# Side-chain swaps in a minibinder against a Streptomyces SRPBCC protein

A tryptophan on a loop marks one side of the binding site on this target, an SRPBCC domain-containing protein from Streptomyces. The starting 84-residue minibinder met this tryptophan, and a separate proline-containing loop, mainly through its second and third helices. All structures, and every gain or loss described, were computed rather than measured.

Target sequence: MPEQQTIPDVRKSVTVAATPEHCFAVFTERPMDWWPPSHVLLKKERAGLAFEPGVGGHYYEWDVEGNRIDWGRVLAWEPGRRLVMTWRIDANWQSVPDDERASRIEVEFIRVDDTHTRVELAHVALERHGEGADRIFRALDGPSPGETLELFAKAI

Starting binder: HHEHWVSDEEYERLLEELMARIRAAGAEYKRLAAAAGSNGERYRLFYRFNQEAFALIDEFMEESGDEDGKEAVAEYRSYLFSLF

A model of the two together, with the target as the first chain:
Amino acid sequence: MPEQQTIPDVRKSVTVAATPEHCFAVFTERPMDWWPPSHVLLKKERAGLAFEPGVGGHYYEWDVEGNRIDWGRVLAWEPGRRLVMTWRIDANWQSVPDDERASRIEVEFIRVDDTHTRVELAHVALERHGEGADRIFRALDGPSPGETLELFAKAI
Amino acid sequence: HHEHWVSDEEYERLLEELMARIRAAGAEYKRLAAAAGSNGERYRLFYRFNQEAFALIDEFMEESGDEDGKEAVAEYRSYLFSLF
């Protein structure tokens, strides 16, 4: 059976008037201030969203009733430069605790001049999700910068 | 046991109607959220829309006999992330 499924990456970027270090801090320390409310997997009101610093840290949301869903794990944590995480949410929007079936979110913070940073976000390795990978791509694909990075820029 | 008690054709029609109603409510949410001044205001607007969307899913489940509504919830989540 043909195994190879070519699934494109989803790539978006935004340029903001801040240092790379400030952008990294806003991205990782206060996600509730900017992460789109509609990008949610729990039914009840979201109470929080967190990145645990460092490789192996969890990346997750929880709601007002204490339910939690893990989105993935940190693979690289380089303040002011780079953040890499798994995305282990399948095409049915369920958390799958299996890094072999997880795609990656890669975020780079690139200084473009003395006062501006380009934040590049890529969803890569989507084929690792298996059969539903194309549905995940189609759900996430769209024009750059997209709502997520637009709201991030507003929070700078 | 049953997945739903209507024909497959009627099931697909009901699901299409559900998603049309969710997209219409979502378009209103999107319009209001675009004018919002904070993520806190966006959360309040979203949860109003989210409650409406789940009420529509409940109506769909009752009409179709789909007891768990998994497909409808998955379609709704796909719509939410299409706003990405």

Each trial applied several swaps to the baseline, the best design up to that point, so no outcome isolated a single swap. Swapped residues always belong to the binder, and the partners they touch to the target.

## Trial 1: Y43F + S78K + L83K

Binder Tyr43 lay against target Met32 and Pro37 and hydrogen-bonded to Arg46. Ser78 hydrogen-bonded to target Trp93, and Leu83 grazed the site. Computed binding fell sharply, and the baseline stayed. No reliable complex emerged, although a long, charged lysine may have fitted poorly beside Trp93.

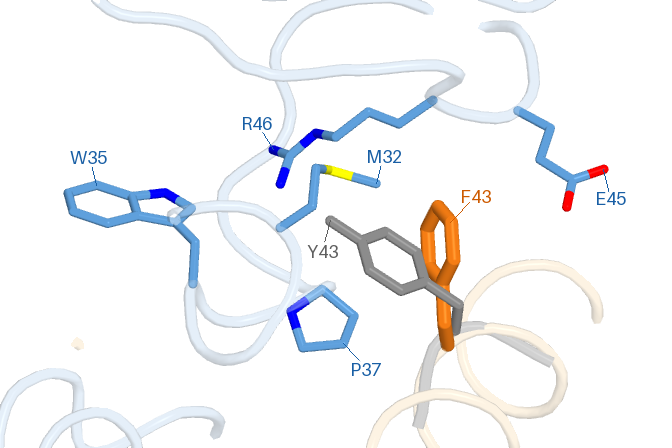
Y43F near target Met32, Pro37 and Arg46, with the old side chain gray, the new one orange and target residues blue. The close-ups each come from a single predicted structure, whose polar contacts are dashed; some don't hold up in repeat predictions, and the text doesn't count them.

## Trial 2: Y43F + Y47N + A74W

Besides Tyr43, this trial changed Tyr47, which touched target Glu45 and bonded to the Arg46 backbone, and Ala74, whose backbone bonded to Trp93. The set was expected to hurt badly and was dropped. Both hydrogen bonds to Arg46 disappeared, while Trp74 reached target Asn92, Trp93 and Arg135. The contacts did not clearly explain the loss.

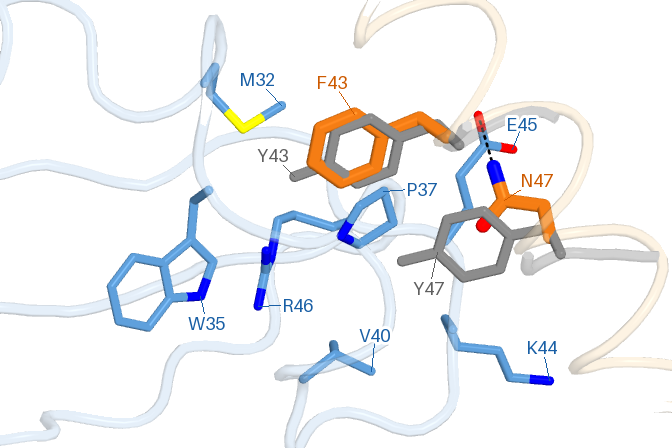
Y43F + Y47N near target Met32, Pro37, Glu45 and Arg46.

## Trial 3: R42Q + Y47F + F54A + F84L

Binder Arg42 rested on target Pro37 and Leu151, Tyr47 on Glu45, and Phe54 on Lys43. Terminal Phe84 contacted target Lys12, His39, Leu140 and Thr148. Predicted affinity dropped steeply, leaving the baseline unchanged. The variant had no dependable placement; trimming several large side chains perhaps removed too much contact surface.

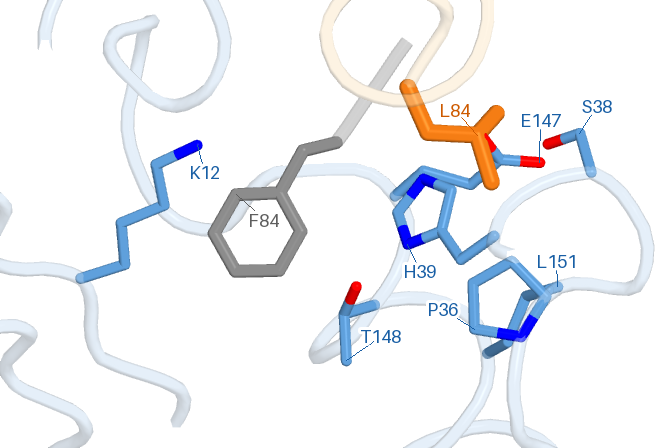
F84L near target Lys12, His39 and Thr148, with the variant laid onto the earlier design's pose.

## Trial 4: N39H + Y47H + F84N

Binder Asn39 hydrogen-bonded to the backbone of target Met32 and Trp35, while Tyr47 and Phe84 retained their starting contacts. Computed binding went up, and this became the baseline. His39 kept the Trp35 bond and lay against target Asp33, Trp34 and Pro37. His47 stayed on Glu45, and Asn84 only brushed the target. Binder Glu75 gained a salt bridge to target Arg135. Histidine, a flat ring that can hydrogen-bond, may have suited the exposed backbone beside Pro37.

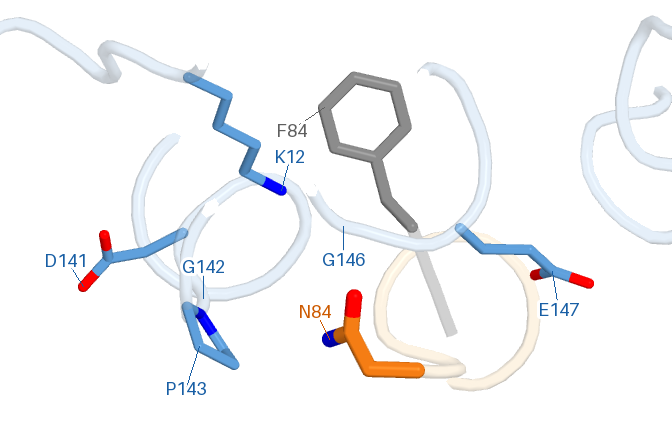
F84N near target Lys12, Pro143 and Glu147, with the old binder laid onto the new pose.

## Trial 5: R42L + E75Q + S78Q + F81I

Binder Arg42 touched target Leu151, Glu75 paired with Arg135, and Ser78 bonded to Trp93 and Arg135. Phe81 sat among target His39, Leu41, Trp87 and Trp93. A large reduction in affinity was predicted, so nothing was kept. The complex could not be modelled with confidence. Isoleucine may have been a poor substitute for a ring in this largely aromatic pocket.

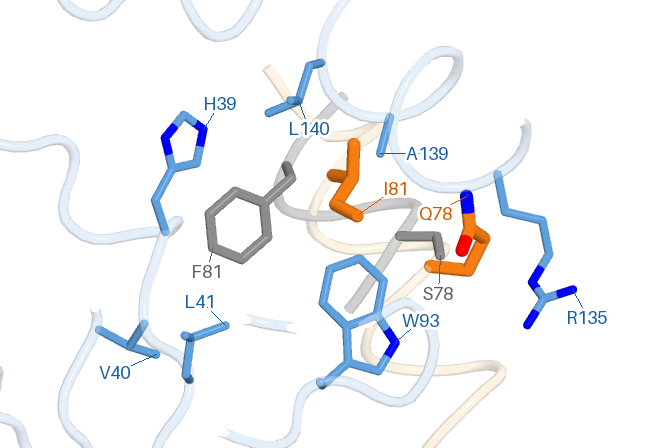
F81I + S78Q near target His39, Leu41, Trp93 and Arg135.

## Trial 6: H39Y + F46V + R77V

Binder His39 bonded to the target Trp35 backbone, and Phe46 covered Pro37, Ser38 and Val40. Arg77 bonded to the Val40 backbone and leaned on Leu41 and Trp93. These swaps were expected to hurt, and the baseline held. Tyr39 bonded to Trp34 instead, Val46 lost Val40, and Val77 retained only Trp93. The valines were probably too short to reach across the target loop.

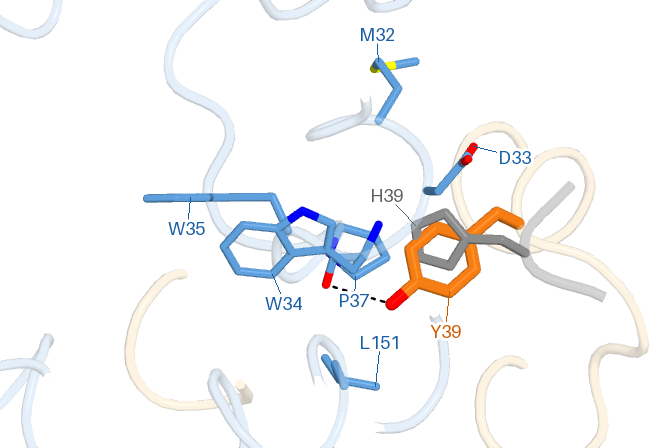
H39Y near target Asp33, Trp34, Trp35 and Pro37.

## Trial 7: R42L + F54D + L83G

Binder Arg42 lay on target Leu151 near the like-charged Lys154, Phe54 rested on Lys43, and Leu83 made only glancing contact. Computed binding went far down, and the variant was discarded. No credible pose was obtained. Removing a possible repulsion was evidently not enough to offset other costs, perhaps including the loss of the ring on Lys43.

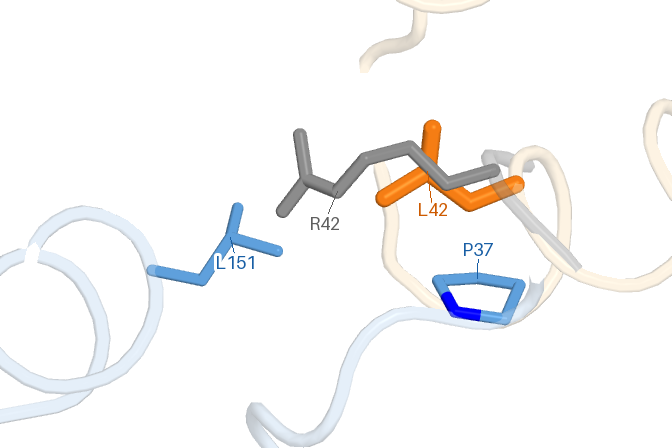
R42L near target Pro37 and Leu151.

## Trial 8: N50E + E75W + F81Y

Binder Asn50 hydrogen-bonded to the target Lys43 backbone, Glu75 paired with Arg135, and Phe81 occupied its pocket. The combination was expected to reduce affinity greatly and was not retained. Glu50 lost the hydrogen bond, and Trp75 found no stable partner. Tyr81 traded target Leu41 and Trp87 for Ala139 and Leu140. Unlike an amide, a carboxylate cannot donate a hydrogen bond to a backbone carbonyl, which may have mattered at position 50.

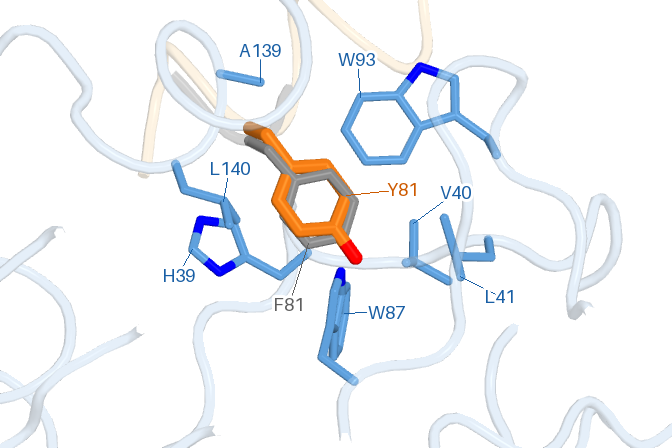
F81Y near target Leu41, Trp87, Trp93 and Leu140.

## Trial 9: Y43N + F54Y + K70E

Binder Tyr43 touched target Met32, Pro37 and Arg46, Phe54 lay on Lys43, and Lys70 had no lasting contact. Predicted affinity rose, and all three swaps entered the baseline. Asn43 touched only Pro37, Tyr54 stayed on Lys43, and Glu70 remained unengaged. Binder His39 gained target Leu151, Phe81 gained Val40, and Arg77 exchanged its Val40 backbone bond for one to Trp93. A smaller residue at 43 possibly let the binder settle differently, and the Arg46 bond appeared dispensable.

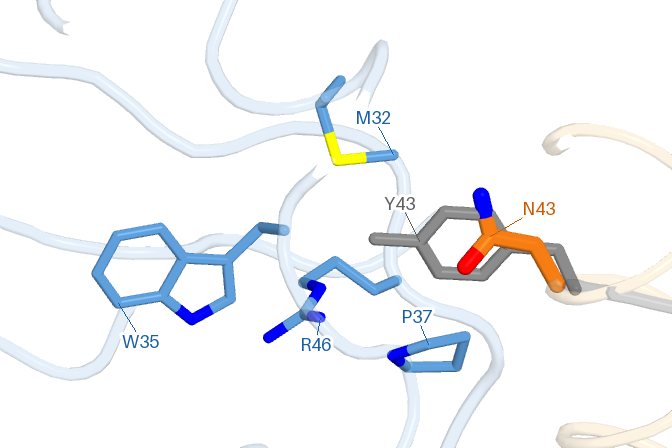
Y43N near target Met32, Pro37 and Arg46.

## Trial 10: A74M + R77P + L80A

Binder Ala74 touched target Asn92, Arg77 bonded to the Leu41 and Trp93 backbones, and Leu80 rested on Ser38. Computed binding declined steeply, so the baseline remained. Met74 still touched Asn92, but Pro77 lost both hydrogen bonds and Ala80 kept only a backbone bond to Ser38. Proline could not bridge the two target loops and may also have distorted the third helix.

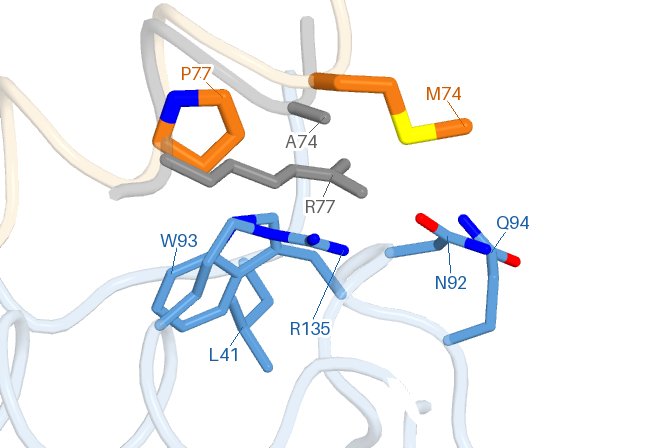
A74M + R77P near target Leu41, Asn92 and Trp93.

## Trial 11: Y29E + E75Q + F81Y

Binder Tyr29 skimmed target Pro37 and Ser38, Glu75 paired with Arg135, and Phe81 filled the pocket beside Trp93. Affinity was expected to decrease, and the swaps were set aside. Neither Glu29 nor Gln75 held a partner, while Tyr81 kept most of the pocket but lost Val40. As in trial 8, the added hydroxyl may have suited these mostly nonpolar surroundings poorly, though both variants also lost the salt bridge.

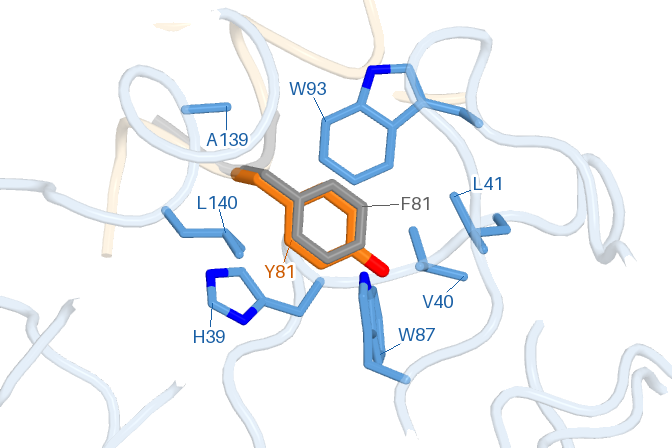
F81Y near target Val40, Leu41, Trp87 and Trp93.

## Trial 12: N50Q + V73T + S78A + N84Y

Binder Asn50 bonded to the target Leu42 and Lys43 backbones, and Val73 had no regular partner. Ser78 bonded to Trp93 and Arg135, and Asn84 to Lys12 and Leu140. The set was expected to enhance affinity and became the baseline. Tyr84 spread over target Pro36 through His39, Glu147 and Leu151, with its backbone bonded to Thr148. Gln50 kept the Leu42 bond, Thr73 stayed free, and Ala78 rested on Trp93. The ring's broad contact between loop and helix plausibly outweighed the lost polar contacts, including the Glu75 salt bridge.

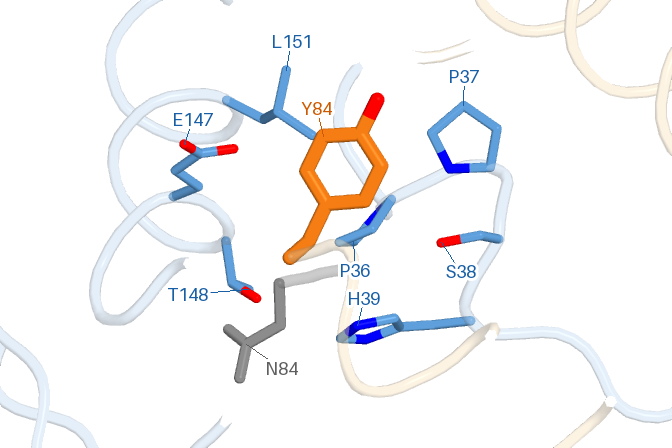
N84Y near target Pro36, Pro37, His39, Glu147 and Leu151.

## Trial 13: A78V + S82M + Y84S

Binder Ala78 touched target Trp93, Ser82 touched Ala139, and Tyr84 spanned the loop and helix. Computed binding dropped heavily, and the baseline was kept. Val78 left Trp93 for Arg135, Arg138 and Ala139, Met82 met Gly142 and Pro143, and Ser84 retained only Glu147. Added bulk and the missing ring probably shifted the end of the third helix.

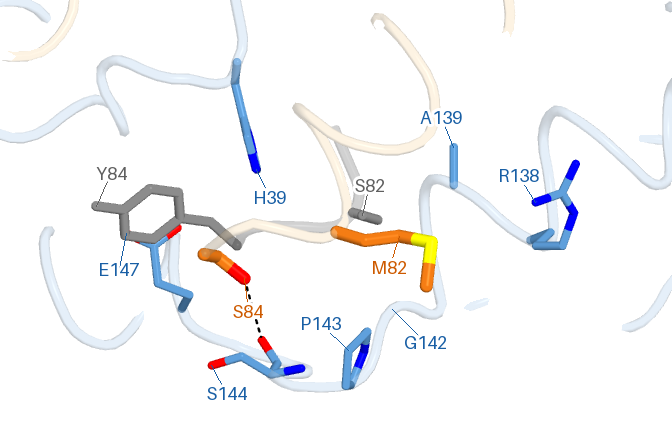
Y84S + S82M near target Ala139, Pro143 and Glu147.

## Trial 14: H39N + Q50N + L83M

Binder His39 contacted target Asp33, Trp34, Trp35, Pro37 and Leu151. Gln50 bonded to the Leu42 backbone, and Leu83 touched Ser38. The changes were expected to hurt considerably and were rejected. Asn39 regained the Met32 bond but lost Pro37 and Leu151, Asn50 switched to Lys43, and Met83 scarcely reached the target. The histidine ring's packing may have been worth more than an extra hydrogen bond.

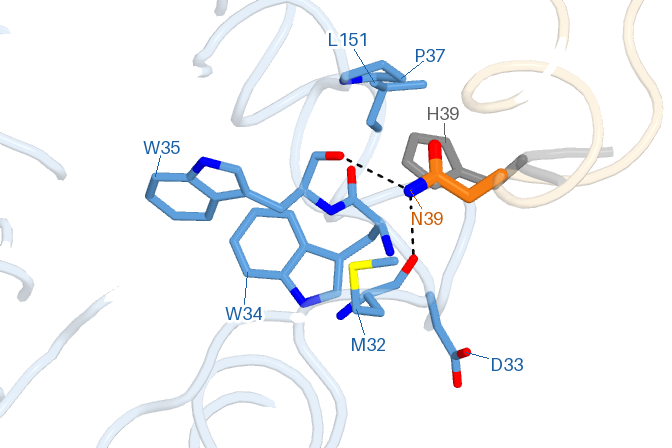
H39N near target Met32, Trp35, Pro37 and Leu151.

## Trial 15: R23E + R42M + L80A + Y84Q

Binder Arg23 had no steady partner, Arg42 touched target Leu151, Leu80 touched Ser38, and Tyr84 lay between Pro37 and Leu151. Predicted affinity was much lower, and the baseline stood. Glu23 stayed unengaged, Met42 moved to Pro37, Ala80 lost its packing, and Gln84 touched only Glu147. Reduced coverage of Ser38 and Leu151 was a likely cause.

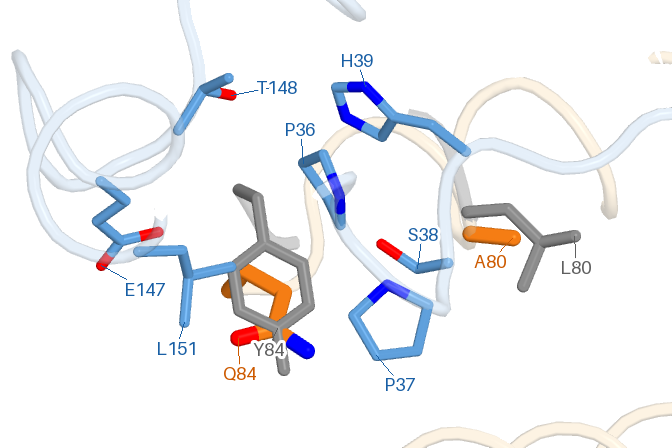
Y84Q + L80A near target Pro37, Ser38, Glu147 and Leu151.

## Trial 16: H39N + E52R + S82A + Y84Q

Binder His39 and Tyr84 both touched target Pro37 and Leu151, Ser82 met Ala139, and Glu52 had no consistent contact. Computed binding went down markedly, and no swap was adopted. Asn39 lost Pro37 and Leu151, Ala82 and Gln84 merely grazed the target, and Arg52 found no partner. Removing both rings probably left this nonpolar patch poorly covered.

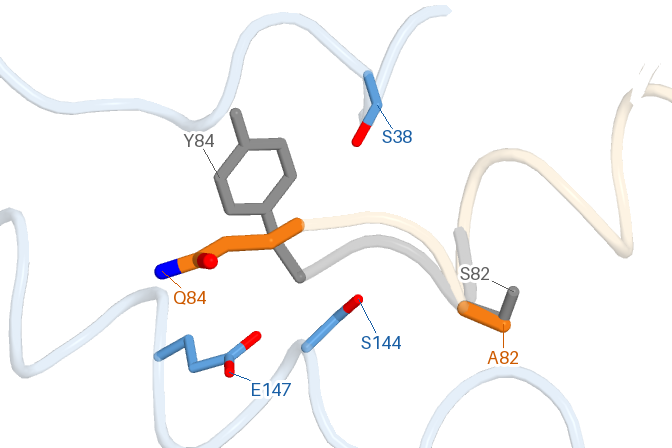
Y84Q + S82A near target Ser38, Ser144 and Glu147, with the old binder laid onto the new pose.

## Trial 17: R42M + F46V + L83F + Y84R

Binder Arg42 touched target Leu151, Phe46 covered Pro37, Ser38 and Val40, Leu83 met Ser38, and Tyr84 bridged loop and helix. Affinity was expected to fall substantially, leaving the baseline in place. Met42 shifted to Pro37, Val46 lost Val40, and Phe83 stayed on Ser38. Arg84 touched only Pro143, suggesting that a long, charged chain could not reproduce the tyrosine's fit.

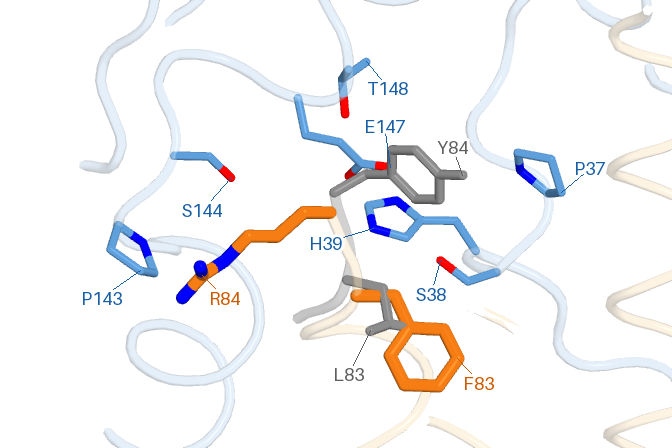
Y84R + L83F near target Ser38, Pro143 and Glu147.

## What the predictions favor

The best design came from trial 12 and also carried swaps from trials 4 and 9. It had a confidently modelled interface and was predicted to bind far better than the start.

Final binder: HHEHWVSDEEYERLLEELMARIRAAGAEYKRLAAAAGSHGERNRLFHRFQQEAYALIDEFMEESGDEDGEEATAEYRAYLFSLY

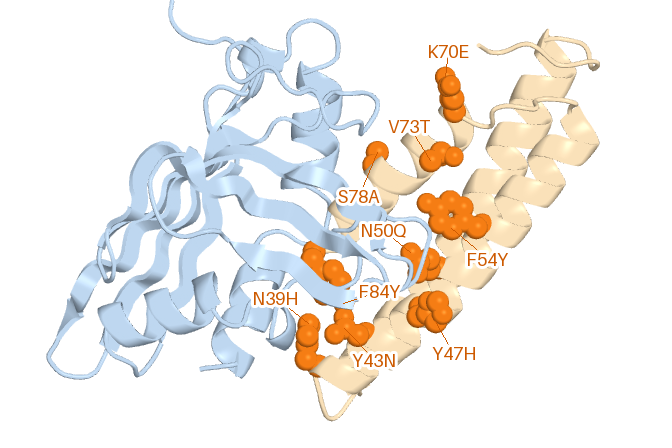
The whole final complex, with the target pale blue, the binder pale orange and side chains that differ from the start as orange spheres.

With the caution that swaps were only tested in groups, the predictions favored rings along the target's Pro36–Val40 loop. Histidine at binder position 39 and tyrosine at 84 covered target Pro37 and Leu151, while phenylalanine at 46 extended to Val40. Phenylalanine at 81 suited the pocket lined by target Leu41, Trp87 and Trp93.

Arginine at binder position 77 and an amide at 50 supplied hydrogen bonds to the target backbone. The favored design also had small residues at 74, 78 and 82, leucines at 80 and 83 against target Ser38, polar Asn43 and His47, and a ring at 54 on target Lys43. Binder Lys30 paired with target Glu147, and every variant replacing binder Arg42 did worse in the models, despite its proximity to target Lys154.

The predictions argued against isoleucine or tyrosine at 81, valine at 46, valine or proline at 77, anything larger than serine at 78, and exchanging Tyr84 for serine, glutamine or arginine.